The target is a phage protein from Paenibacillus.

Target sequence: MPLIYHFDPEQVRIRETVNEEDVEFELTFLQNESLFSNMREVQKKFEDNDVYTDVLFYLNQDQERQYRIIVRKDFYDDFLLALMKYRIVNKLEWVD

Starting binder sequence: SSSDKIFQALRKLARAQRKLVDAIKAAKFEGKSGKSAEAYLFALKEAFEDLSKELNEEQKEILRELYEKFRKALEKLLSQ

In silico complex, binder last:
Amino acid sequence: MPLIYHFDPEQVRIRETVNEEDVEFELTFLQNESLFSNMREVQKKFEDNDVYTDVLFYLNQDQERQYRIIVRKDFYDDFLLALMKYRIVNKLEWVD
Amino acid sequence: SSSDKIFQALRKLARAQRKLVDAIKAAKFEGKSGKSAEAYLFALKEAFEDLSKELNEEQKEILRELYEKFRKALEKLLSQ
Repeated sequence: MPLIYHFDPEQVRIRETVNEEDVEFELTFLQNESLFSNMREVQKKFEDNDVYTDVLFYLNQDQERQYRIIVRKDFYDDFLLALMKYRIVNKLEWVD
Repeated sequence: SSSDKIFQALRKLARAQRKLVDAIKAAKFEGKSGKSAEAYLFALKEAFEDLSKELNEEQKEILRELYEKFRKALEKLLSQ
């Protein structure tokens, strides 16, 4: 039962690519420094917690304010909840 | 693109780390002798070196930072 997310496309661009073993996200922050700063809190949440990375963050050197993120499928919902907690997304809902 | 190369290298290194961590934990849980600590650490180093071959120097440094974090995590796990 998928969890889906909504966001303000004038504040952030989100692209999602589902792979066999993980999900890739590309988040580009458009002129909202508060949301970009909040993304660092999301990163901190996941990078503080173990001997290997369940969510891997890469701040793209070639494009300003863009994170590329690899999320293990086991942590997909945890990642979306973190995006909601830090206001990167503004609505989560279950789809039948 | 050049950004894609480093991103895929990071992804692949993380997968190698996950497999090594899972193998170490499985050996400890069953009380069996796994590979030597050196063998696990060598496997990670080989993955890092292989993935580095297609990267420029800036990208190699980015991958090296993740590799060092992962190496320290494996050393800690193996010492427990």

All structures and binding outcomes described here are computational predictions, and none has been measured.

## Round 1: Conservative exchanges

With D4E, R15K and F70Y, predicted affinity is essentially unchanged, so the starting design remains the reference. E4 preserves the salt bridge to target R68. K15 pairs with target E21 but no longer D22, while Y70 adds a hydrogen bond to the target backbone at Y52. These small differences may offset one another.

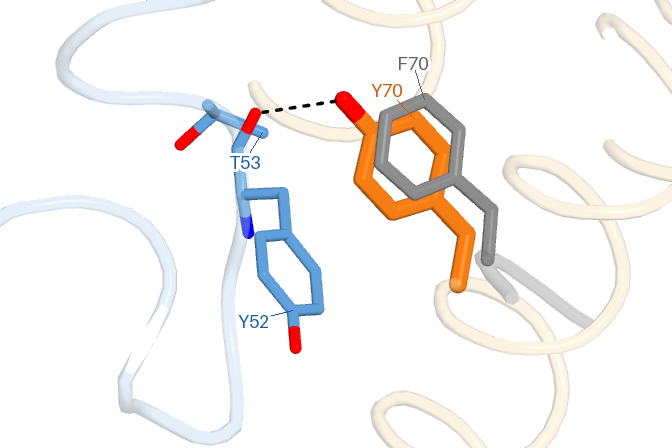
Binder F70Y beside target Y52 and T53, with the old side chain gray, the new one orange and target residues blue. In every panel, a dashed line is a polar contact in that particular model; the text follows the consensus of the predictions, so the two can differ.

## Round 2: Along helix 1

I6W, F7Q and R18S are predicted to impair binding. The variant cannot be placed reliably, leaving its contacts unknown. In the reference, I6 rests on target Y58, R18 pairs with target D54, and F7 lies against target E24, Y58, R68, I69 and I70. Losing that broadly engaged ring is one plausible cause.

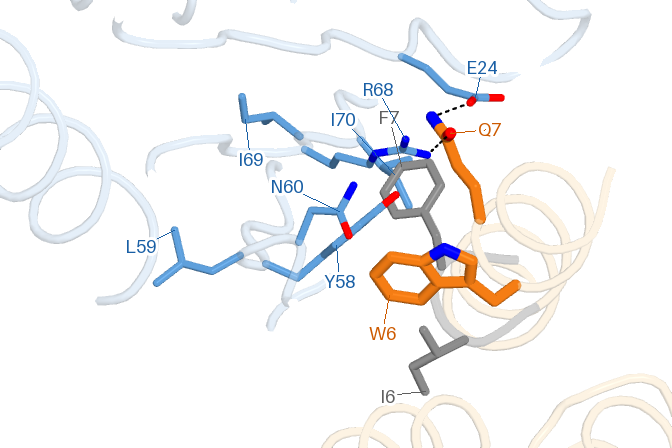
Binder F7Q and I6W near target Y58, R68 and I70.

## Round 3: Two aromatic rings and a lysine

The modelled interface improves with A14F, R15Y and E58K, and this variant becomes the reference. Whereas A14 only grazes target L56, F14 spans target T53 through L56 and reaches I70, probably filling unused space. Y15 replaces two salt bridges with a hydrogen bond to target D22, and K58, on helix 3, gains contact with target Q61. Their separate contributions are unresolved.

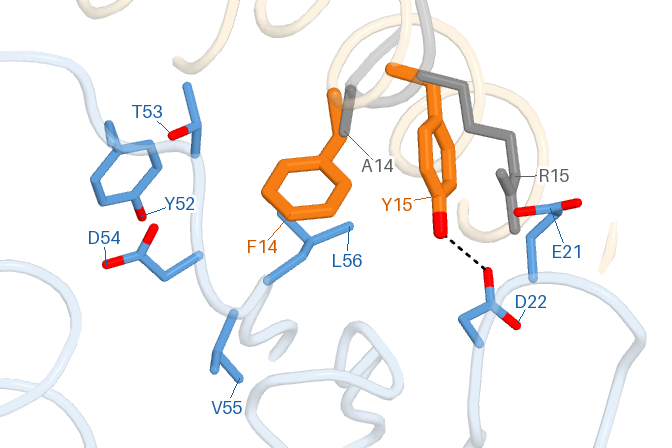
Binder A14F and R15Y with target E21, D22 and Y52 through L56.

## Round 4: Positions 7 and 66

Predicted affinity falls sharply with F7Q and L66W. No reliable arrangement of the complex emerges. Glutamine removes the ring that covers target Y58, R68 and I70, and tryptophan may be too bulky where L66 meets target L56.

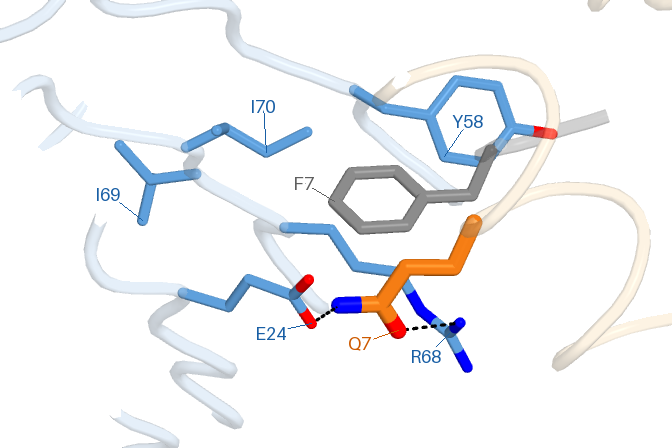
Binder F7Q near target E24, Y58, R68 and I70.

## Round 5: Three nonpolar positions

L10E, V21L and F70W are expected to hurt binding considerably. E10 still touches target Y58, but puts a charge where leucine offered a nonpolar surface, which may be costly. L21 shifts from target V51 to Y52, and W70 from target Y52 to T53 and L56. A regained salt bridge between binder R18 and target D54 does not compensate.

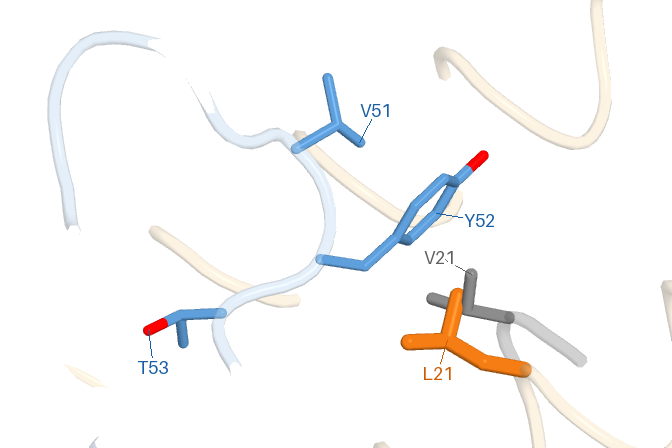
Binder V21L beside target V51, Y52 and T53.

## Round 6: Positions 18, 25 and 73

The modelled interface deteriorates markedly with R18I, K25L and A73G. The binder's placement becomes uncertain. In the reference, R18 touches target T53 and R72, K25 has no stable partner, and A73 grazes target D50 and V51. Glycine could weaken helix 3, but the contacts identify no cause.

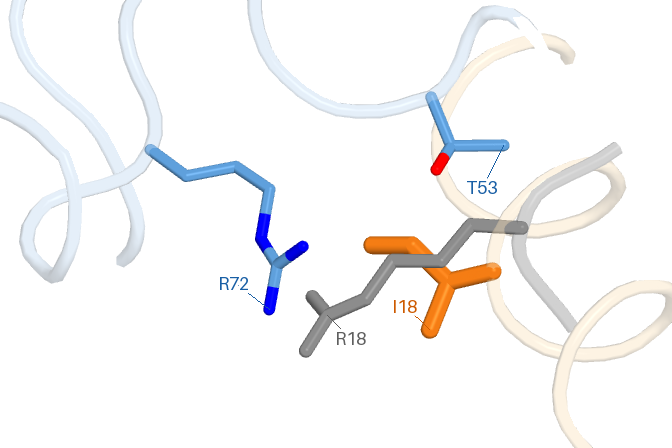
Binder R18I near target T53 and R72, with the variant superimposed on the earlier design's pose.

## Round 7: Facing the target loop

Predicted affinity rises with Q17K, K25E and E65A, and all three are carried forward. Q17 scarcely reaches the target, but the longer K17 hydrogen-bonds to the backbone of target D50 and V51. E25 packs against target Y52 and hydrogen-bonds to it. Position 65 has no stable contact before or after, so a better hold on this loop is the likelier explanation.

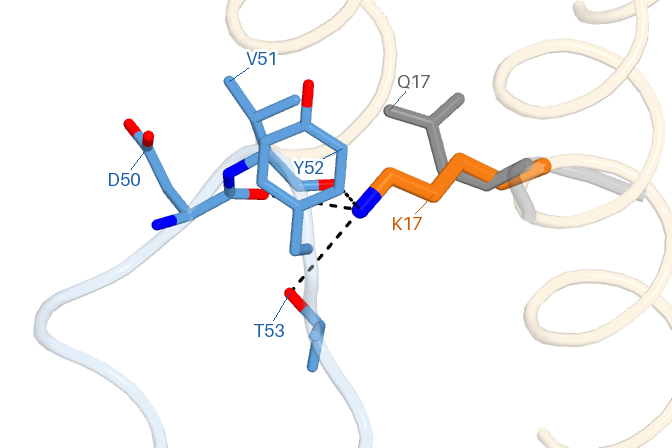
Binder Q17K beside target D50 through T53.

## Round 8: Positions 11, 62 and 76

R11N, I62Y and K76R are predicted to impair binding severely. The short, neutral N11 retains contact with target I70 but loses the salt bridge to D22. R76 gives up the lysine's bridge to target D50, and Y62 keeps target Y58 but loses Q61. Removing two charge pairs probably matters.

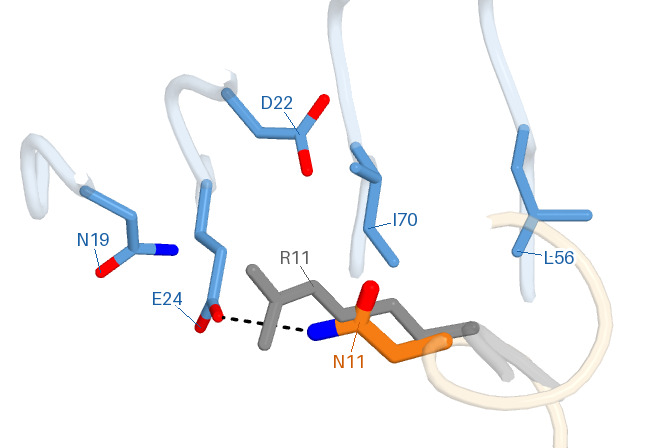
Binder R11N near target D22, E24 and I70.

## Round 9: Glycine, tyrosine and alanine

With I6G, R11Y and R18A, predicted affinity falls steeply. G6 has no side chain to cover target Y58, and A18 hardly reaches target R72. Y11 still touches target I70 and hydrogen-bonds to D22, but cannot supply arginine's charge.

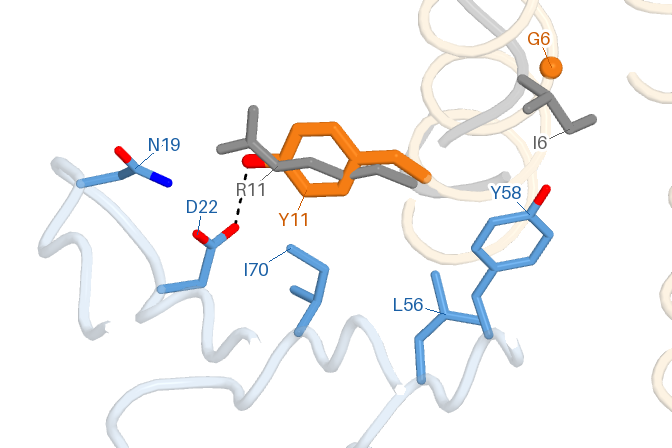
Binder R11Y and I6G near target D22, Y58 and I70.

## Round 10: Two hydroxyl groups

S3T and E25Y are expected to hurt binding. T3 turns faint contacts into hydrogen bonds with target N60 and D62. Y25, however, loses the hydrogen bond to target Y52 and nearly all its packing, which may outweigh that gain.

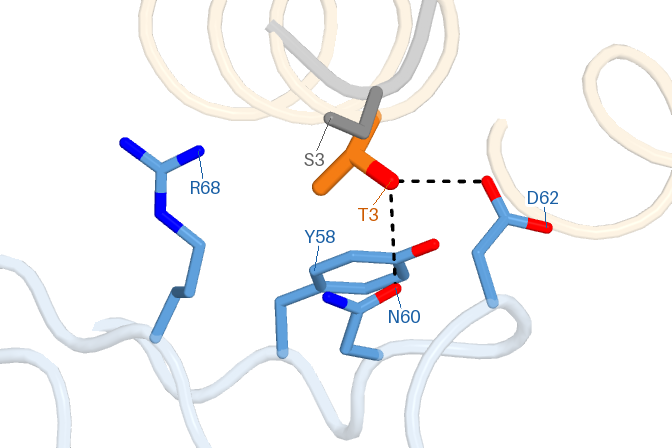
Binder S3T near target N60, D62 and R68.

## Round 11: Replacing two rings

The modelled interface deteriorates with F7L and Y15E. L7 keeps target Y58, R68 and I70 but does not reach E24. E15 exchanges a hydrogen bond to target D22 for likely repulsion from both E21 and D22.

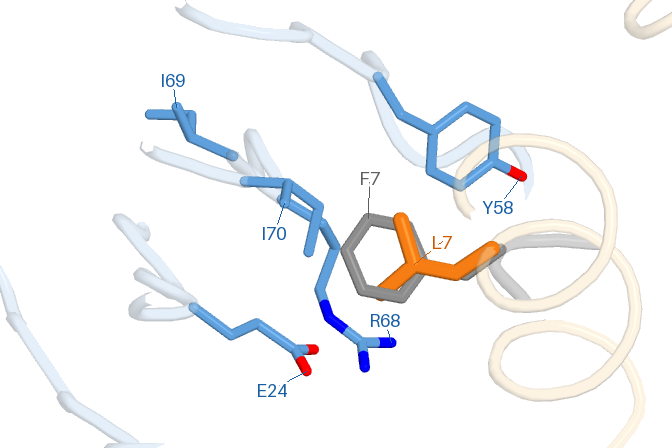
Binder F7L near target E24, Y58, R68 and I70.

## Round 12: Removing two acids

Predicted affinity falls with D4A and E25L. A4 cannot form the salt bridge to target R68, and L25 no longer holds target Y52. Either lost carboxylate could account for the decline.

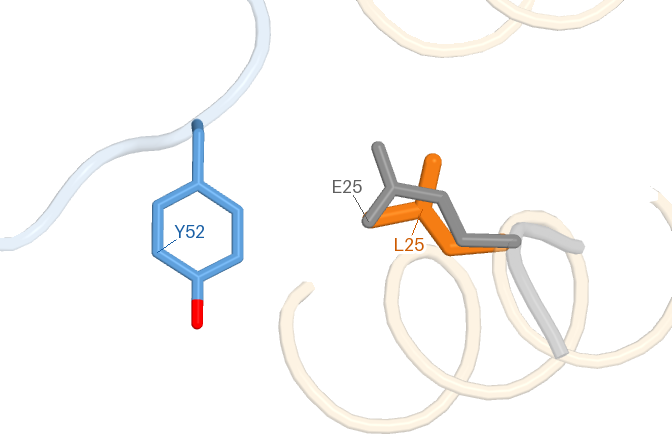
Binder E25L beside target Y52.

## Round 13: Nonpolar replacements

Together, S3P, E25F and K58I are predicted to impair binding. F25 still lies against target Y52 but cannot hydrogen-bond to it, hinting that packing alone is insufficient. However, I58 also loses target Q61, and P3 loses the serine's faint contacts.

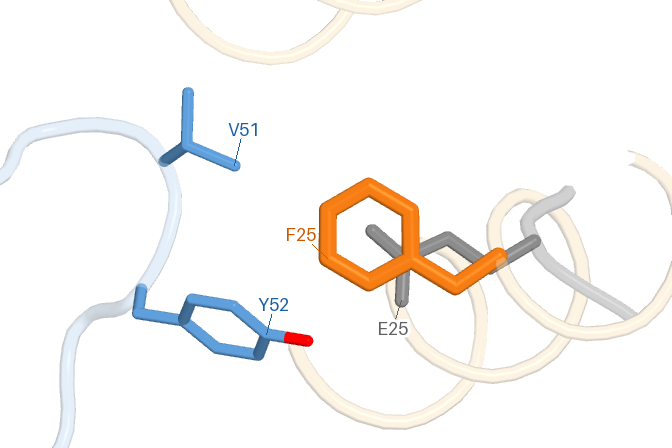
Binder E25F beside target V51 and Y52.

## Round 14: Positions 14, 15 and 76

F14M, Y15R and K76H lower predicted affinity. M14 touches only target D54 and I70, whereas the ring covers T53, D54, L56 and R72. Binder R15 and K17 gain salt bridges to target D22 and D54, respectively, but H76 loses target D50, and the hydrogen bonds to target V51 and Y52 disappear.

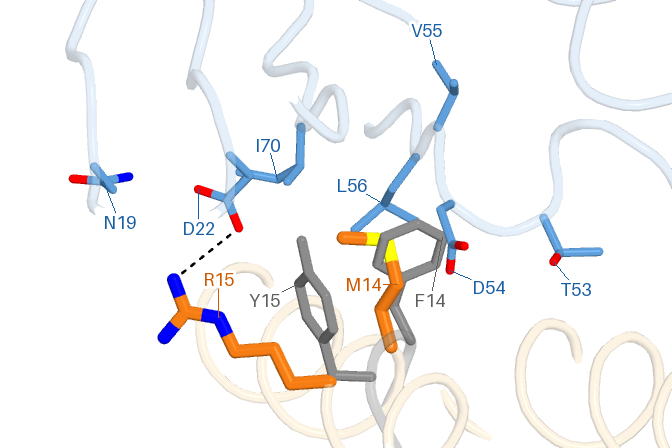
Binder F14M and Y15R near target D22, D54 and I70.

## Round 15: Positions 10 and 14

The modelled interface deteriorates with L10V and F14R. The shorter V10 leaves target Y58 for L56, and binder I62 also loses Y58. R14 hydrogen-bonds to the target backbone at T53, but its charge may suit the nonpolar target L56 and I70 poorly.

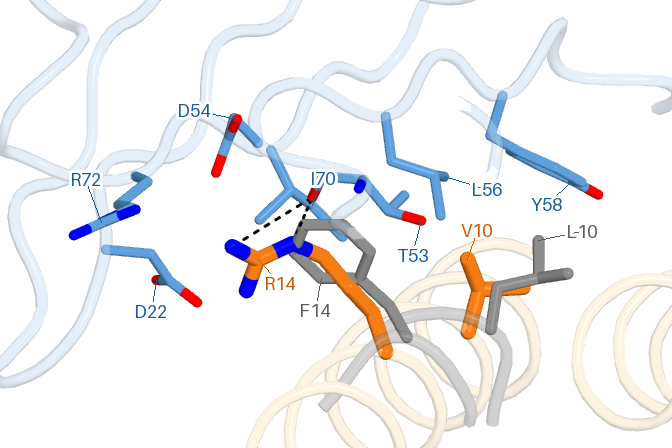
Binder F14R and L10V near target T53, L56, Y58 and I70.

## Round 16: Mid-helix leucine and proline

A large fall in predicted affinity follows F14L and R18P. L14 reaches only target L56 and I70, and P18 only grazes target D54 and R72. Proline may distort helix 1, consistent with binder K17 and E25 losing their hydrogen bonds to target V51 and Y52.

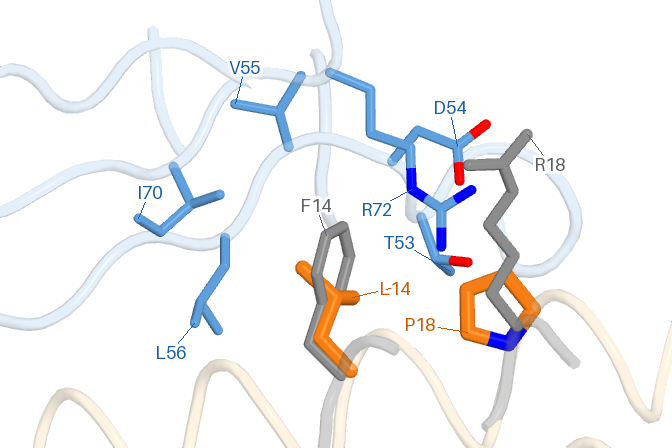
Binder F14L and R18P near target D54, L56, I70 and R72.

## Round 17: Positions 6, 25 and 77

I6V, E25D and L77E are expected to hurt binding. V6 retains target Y58, but D25 appears too short to reach target Y52, and E77 abandons the leucine's nonpolar contact with target V51. The bridge from binder R11 to target D22 also disappears.

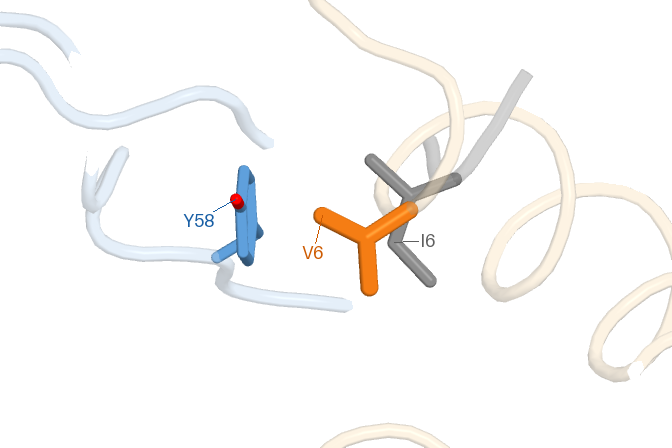
Binder I6V beside target Y58.

## Round 18: Positions 18 and 59

R18I and Q59D are predicted to improve binding, and both are kept. I18 still packs against target R72 without placing a positive charge beside it, and binder F70 gains contact with target T53. Position 59 has no stable partner before or after, so relief of repulsion is a plausible explanation. The loss in round 6 may therefore reflect the accompanying mutations or the earlier background.

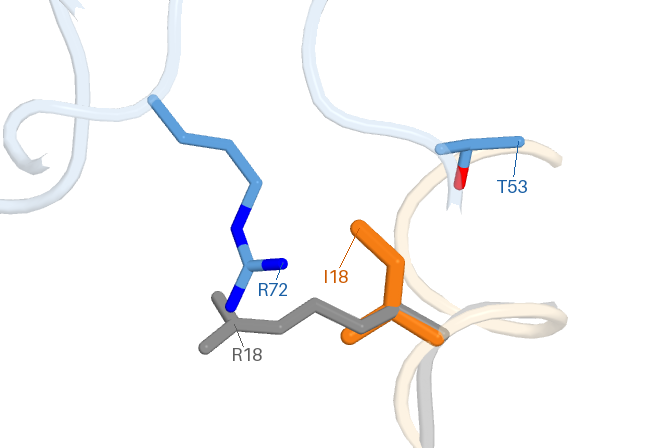
Binder R18I beside target T53 and R72.

## What the predictions favor

The best design comes from round 18 and carries A14F, R15Y, Q17K, R18I, K25E, E58K, Q59D and E65A. Its interface is modelled confidently, and its predicted affinity is far above that of the starting binder.

Final binder sequence: SSSDKIFQALRKLFYAKIKLVDAIEAAKFEGKSGKSAEAYLFALKEAFEDLSKELNEKDKEILRALYEKFRKALEKLLSQ

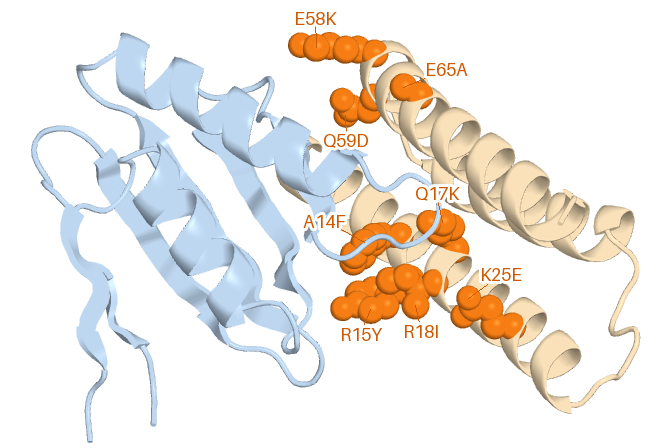
The final complex, with the target pale blue, the binder pale orange and side chains that differ from the start as orange spheres.

Because every round combines mutations, preferences at single positions remain inferences. The predictions favor a nonpolar center, with binder F7 and F14 spread over the target strands bearing L56, Y58 and I70. Binder I6, L10 and I62 cover target Y58, while binder L66 and L77 meet target L56 and V51.

Around this center, they favor complementary charges: binder D4, R11 and K76 opposite target R68, D22 and D50. The target's V51–Y52 loop appears to suit long polar side chains, with lysine at binder position 17 and glutamate at 25. Beside target R72, isoleucine at 18 offers packing without repulsion.

The changes to avoid are replacing either central phenylalanine, breaking the salt bridges at binder positions 4, 11 and 76, putting acids at 10, 15 or 77, and introducing glycine or proline within the contacting helices.